# Fitting a nanobody to a RimK-like domain

Oily side chains gain from leaving water, while polar groups pay a price for it unless they find a partner. A binder must balance both at this site, where isoleucines and leucines lie among serines and charged residues. The target is a RimK-like ATPgrasp N-terminal domain-containing protein from a Candidatus Bathyarchaeota archaeon, and the binder is a nanobody. All structures and outcomes here are computed predictions, untested by experiment.

Target sequence: MNYKYAVCAQPLIGHIATYKAFFGKCDSNDEKVNEISKKVYETFKIPICKLHMQHVDGETYLCGLQHLTLEEISPSDISAISSHISAILGRGEFN

Starting nanobody: QVQLQESGGGLVQPGGSLRLSCAASGTLGNILLMGWYRQAPGKERELVASILINGFTLYAESVEGRFTISRDNVKNTLYLQMNSLKPEDTAMYYCRDLLGDSWGQGTQVTVSS

The predicted pose of the binder on its target:
Amino acid sequence: MNYKYAVCAQPLIGHIATYKAFFGKCDSNDEKVNEISKKVYETFKIPICKLHMQHVDGETYLCGLQHLTLEEISPSDISAISSHISAILGRGEFN
Amino acid sequence: QVQLQESGGGLVQPGGSLRLSCAASGTLGNILLMGWYRQAPGKERELVASILINGFTLYAESVEGRFTISRDNVKNTLYLQMNSLKPEDTAMYYCRDLLGDSWGQGTQVTVSS
């Protein structure tokens, strides 16, 4: 399934936020964000991406998905990716 | 997007060695965050080795000490040196670009007497 990038230029009723997602997990304490990220990963198996989500009236919606560029990956992102890869290697799991 | 092609698989006796290559080409042309996966008959693909953007390498416990992942950025090629091969290493081996999410077509490794 392809998600189109949807950005509300007039978000009086919504807020668009961007999250880096690694193996289905975001750097966020928001349970809805992480639930969406997990489902996206389970569906598409894209290990490293950006997710664009809209927050409206206490609900959270996926608006878009993009690959990360090399320039967007920070040293702390490398550490997070390493931790996920180590966990996968320790469990012997697919992806 | 990169295009990936594996080579170097074959039939080898237990205790033998093989070196797999993964040639990368395409728009980006760089192999910075990569992994080697394998899939034995009737099993799921599993990650066995990864090389990170900063050059760190990580290995599955089952291959650590026997397999070495490396890359040559001039040749744009990823390698997997496999030593002390065992029958349980028999599988189709795939390279994967984790950043751009590309897979190669695979190369067969068979370890048998």

Residues are numbered sequentially along each chain, not by an antibody scheme. Each mutant is compared with the template, the best design so far.

1. L58Q, in the binder's CDR2 loop, is expected to give a stronger binder. The leucine only packs against target I85. Glutamine keeps that contact and adds hydrogen bonds to target S82 and its backbone, so its amide probably suits this partly polar stretch of helix. This mutant becomes the template.

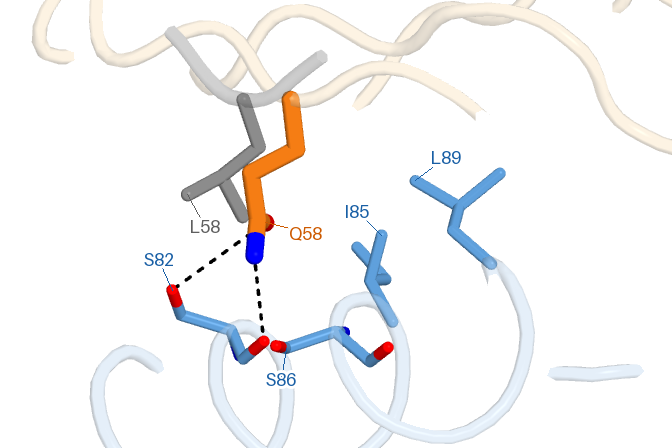
L58Q near target S82, I85, S86 and L89, with the old side chain gray, the new one orange and target residues blue. Dashes in these pictures mark polar contacts in a single prediction; the discussion ignores those that don't recur across predictions.

2. With L98I in CDR3, a much weaker binder is expected. Leucine rests on target F23 and P47, whereas isoleucine makes no lasting contact, and binder R96 loses its hold on target K45 and P47. Isoleucine branches closer to the backbone, which may disturb the loop.

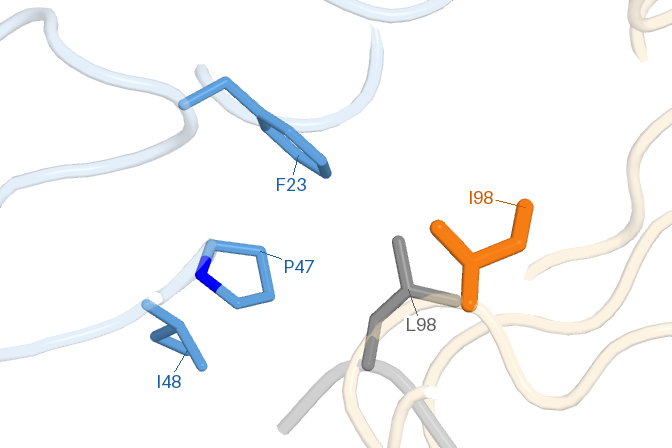
L98I beside target F23, P47 and I48.

3. The CDR2 mutant L52G is expected to bind far more weakly. Leucine lies against target I78, and with glycine the complex cannot be modelled reliably. Removing the side chain probably leaves a gap and loosens the loop.

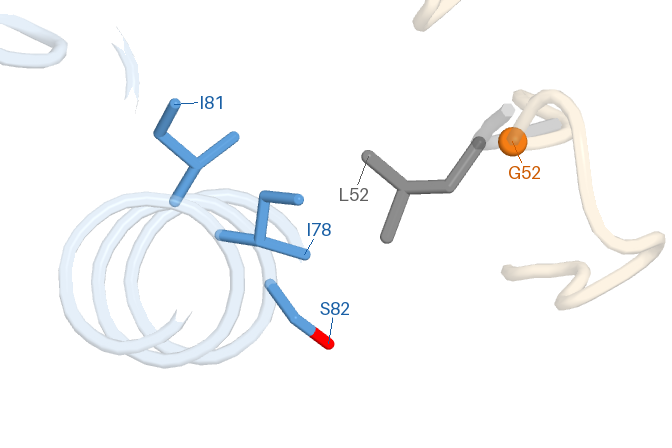
L52G, laid onto the template's pose, near target I78, I81 and S82.

4. L33R, in CDR1, is also expected to be a much weaker binder. Leucine touches target I85, while the arginine mutant finds no dependable placement. The likely cost is burying a charge among hydrocarbon side chains.

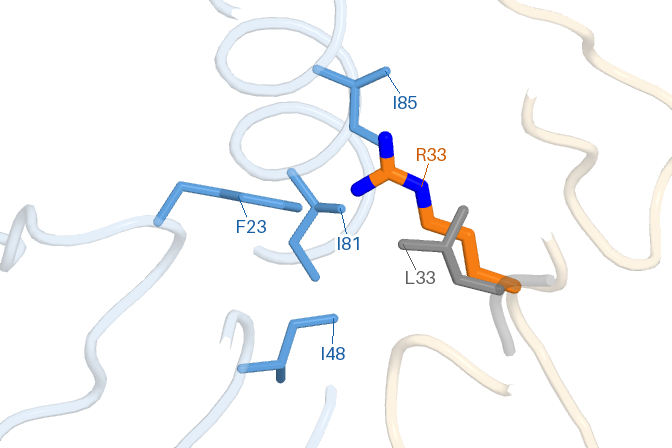
L33R, laid onto the template's pose, near target F23, I48, I81 and I85.

5. For L98W, predicted binding is about unchanged. Tryptophan keeps leucine's contacts with target F23 and P47 and also reaches I48 and I85, but binder L32, L33 and L99 each give up some packing. Gains and losses may cancel, and the template keeps L98.

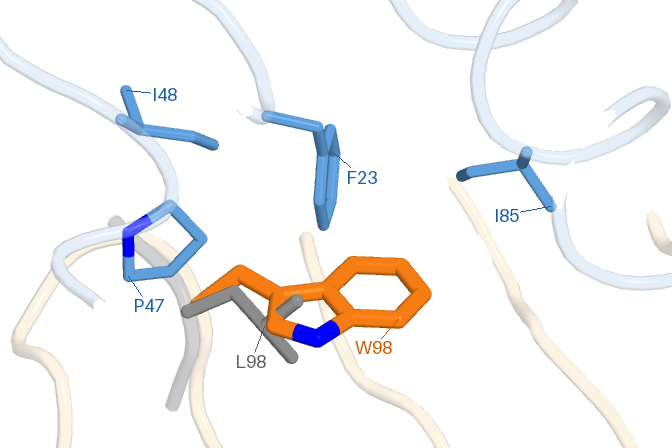
L98W among target F23, P47, I48 and I85.

6. A weaker binder is expected from L32P in CDR1. Leucine spans target L70, I73 and I78, but proline reaches only L70. Its compact ring seems to cover too little of this oily patch.

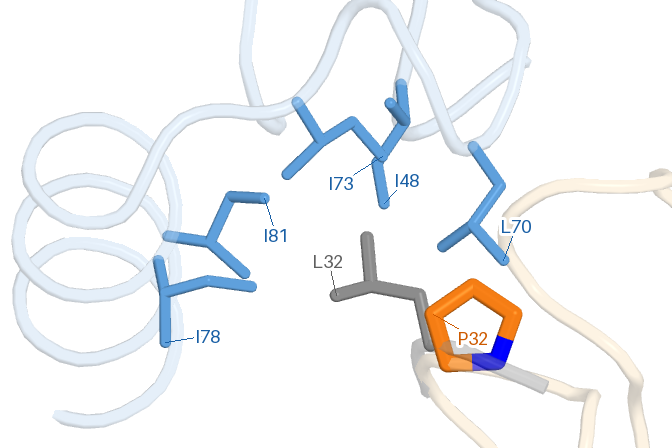
L32P near target I48, L70, I73, I78 and I81.

7. Changing CDR2 with S50L is expected to weaken binding greatly. Serine just grazes target I85, and leucine yields no trustworthy model of the complex. Although leucine matches its neighbor chemically, there may be no room for it.

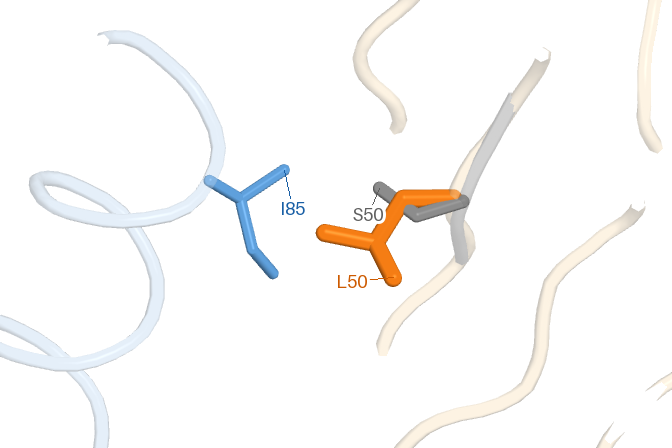
S50L, laid onto the template's pose, beside target I85.

8. R96G, in CDR3, is expected to make a far weaker binder. Arginine hydrogen-bonds to the backbone of target K45 and leans on P47, and glycine does neither. Binder L98 also loses its contacts, suggesting that arginine helps position the loop.

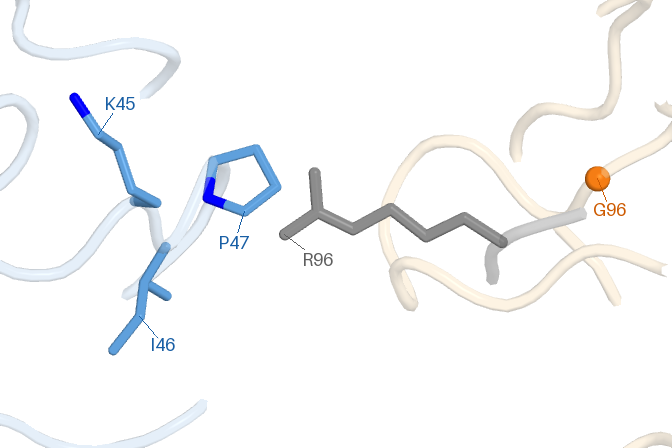
R96G near target K45, I46 and P47.

9. The Q58M mutant is expected to be a weaker binder. Methionine packs against target S82 and I85 but lacks glutamine's hydrogen bonds to S82. Together with the original leucine, this suggests that the amide matters more than length alone. The template retains Q58.

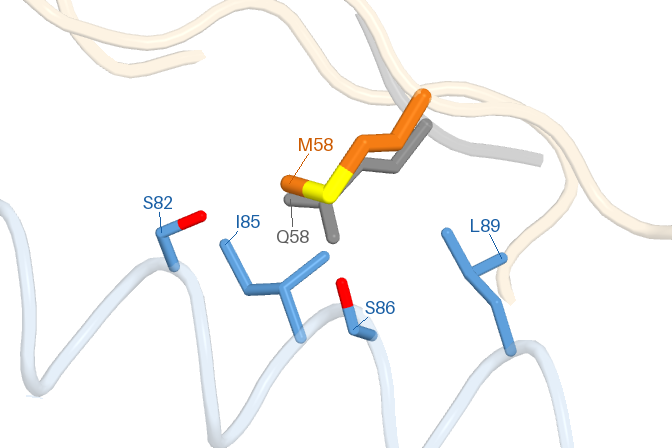
Q58M beside target S82, I85, S86 and L89.

10. With L33F, a stronger binder is expected. Where leucine touches target I85, phenylalanine meets I48, I73 and I78. The nanobody shifts, bringing its L52 against target I81 and I85 while its L98 leaves F23. The nonpolar ring probably fills this hydrophobic region better, though the shift may contribute. F33 joins Q58 in the template.

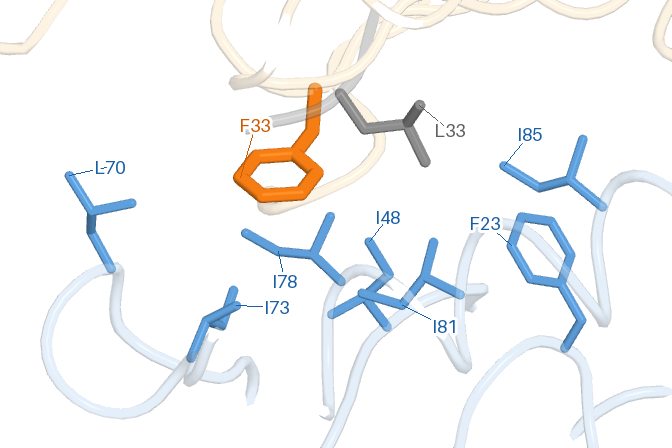
L33F among target F23, I48, L70, I73, I78, I81 and I85.

11. L98I, now on the F33 template, is again expected to be a much weaker binder. Leucine still rests on target P47, and with isoleucine no reliable complex emerges. Since the larger tryptophan is tolerated on the earlier template, branching is a likelier problem than size.

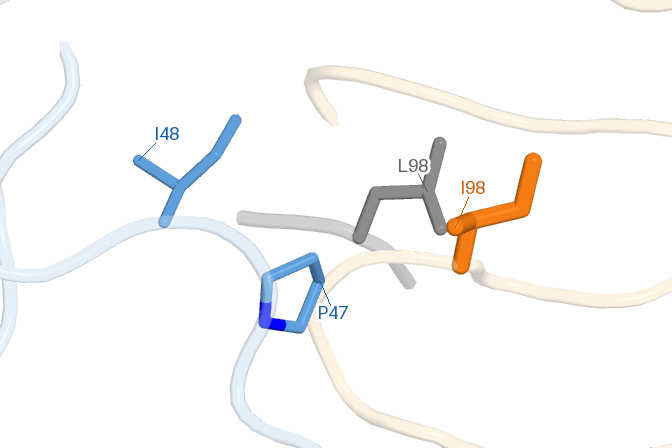
L98I near target P47 and I48.

12. Y59D, in CDR2, is expected to strengthen binding. Tyrosine only brushes target L89, whereas aspartate forms a salt bridge with target R91 and hydrogen-bonds to it through the binder's backbone. Nearby, binder A60 gains contact with L89, and Q58 trades some contacts with S82 and I85 for packing on S86. Pairing opposite charges plausibly drives the gain, and the template takes on D59.

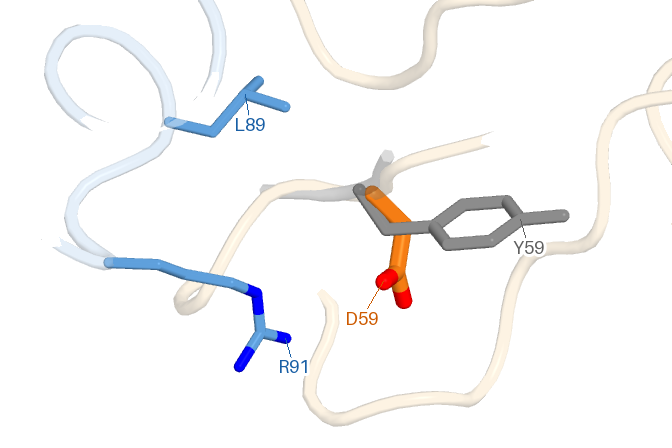
Y59D beside target L89 and R91.

13. Expected binding stays about the same with G100A in CDR3. Both glycine and alanine scarcely reach target H67, so the added methyl group apparently has little to do. The template keeps G100.

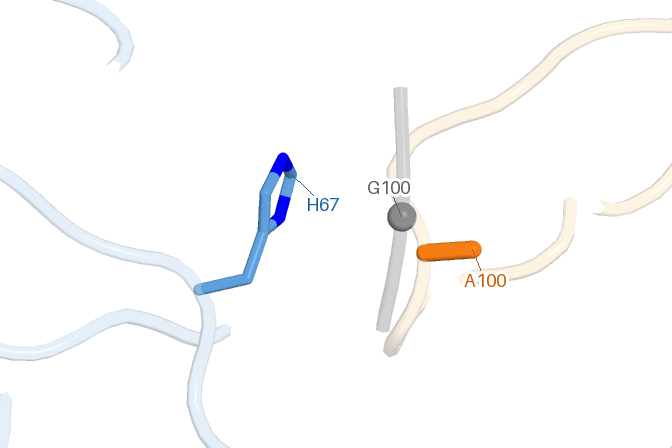
G100A near target H67.

14. From F33Y, a far weaker binder is expected. Phenylalanine sits against target I73 and I78, but the tyrosine mutant cannot be placed with confidence. The only addition is a hydroxyl, which may be crowded or left without a hydrogen-bonding partner.

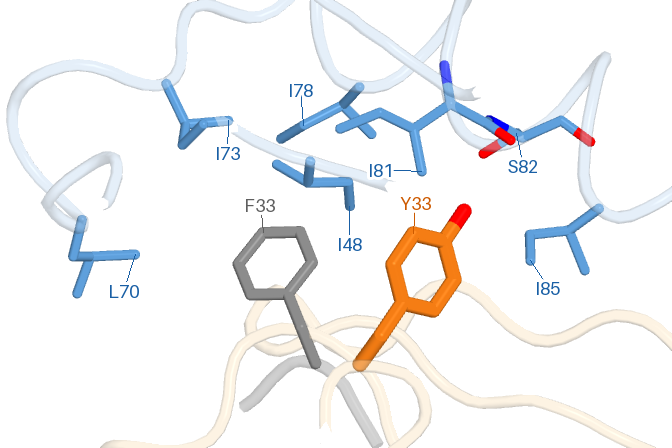
F33Y, laid onto the template's pose, near target I48, L70, I73, I78, I81, S82 and I85.

15. The CDR2 change I53L is expected to leave the binder about as strong as before. Either side chain packs against target I78, so branching seems to matter little here. I53 stays in the template.

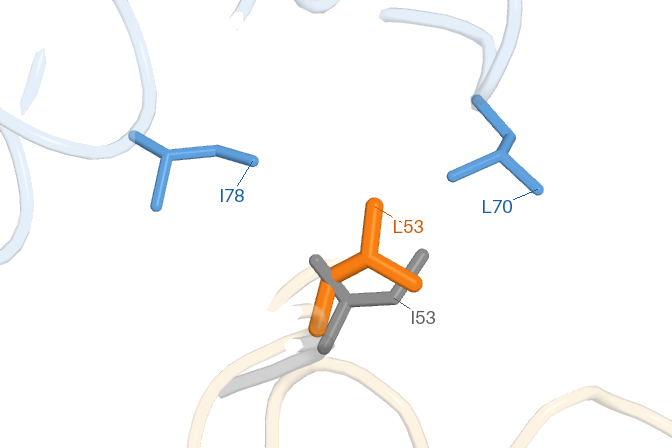
I53L near target L70 and I78.

16. Q58P is expected to produce a much weaker binder. On this template, glutamine hydrogen-bonds to the backbone of target S82 and S86, while proline merely packs on I85 and L89. Binder L47 also loses target I88. The missing amide is a likely cause, and proline may additionally strain the backbone.

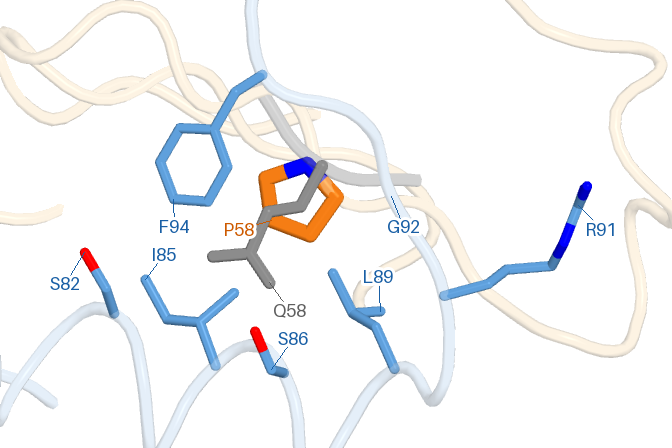
Q58P near target S82, I85, S86, L89, R91, G92 and F94.

The best design carries L33F, L58Q and Y59D. Its interface is modelled with confidence, and it is expected to be a much stronger binder than the starting nanobody.

Final nanobody: QVQLQESGGGLVQPGGSLRLSCAASGTLGNILFMGWYRQAPGKERELVASILINGFTQDAESVEGRFTISRDNVKNTLYLQMNSLKPEDTAMYYCRDLLGDSWGQGTQVTVSS

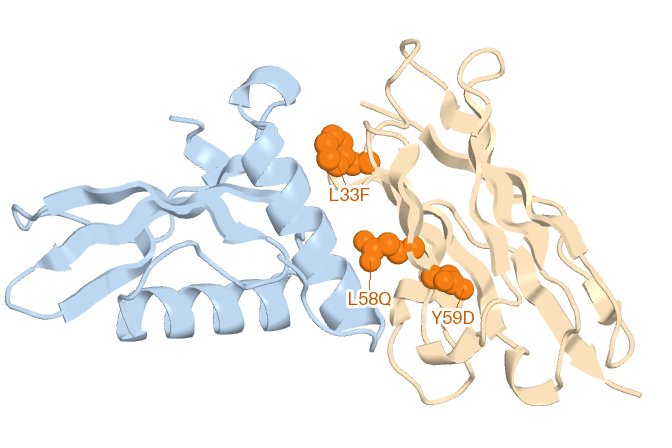
The final complex, with the target pale blue, the binder pale orange and side chains that differ from the start as orange spheres.

The predictions favor a hydrophobic center with polar partners at its edges. Against target L70, I73, I78, I81 and I85, the binder does best with leucines at 32 and 52, phenylalanine at 33, and isoleucine or leucine at 53. Position 50 appears to need a small side chain. At the edges, the models favor binder Q58 bonding to the backbone of the target's helix, D59 pairing with target R91, and R96 reaching the backbone of target K45. Binder position 98, over target P47, accepts leucine or, on the template tested, tryptophan.

The predictions argue against charge or a hydroxyl at binder position 33, added bulk at 50, isoleucine at 98 and proline at 32. They also disfavor cutting 52 or 96 back to glycine, or replacing the amide at 58 with a nonpolar side chain.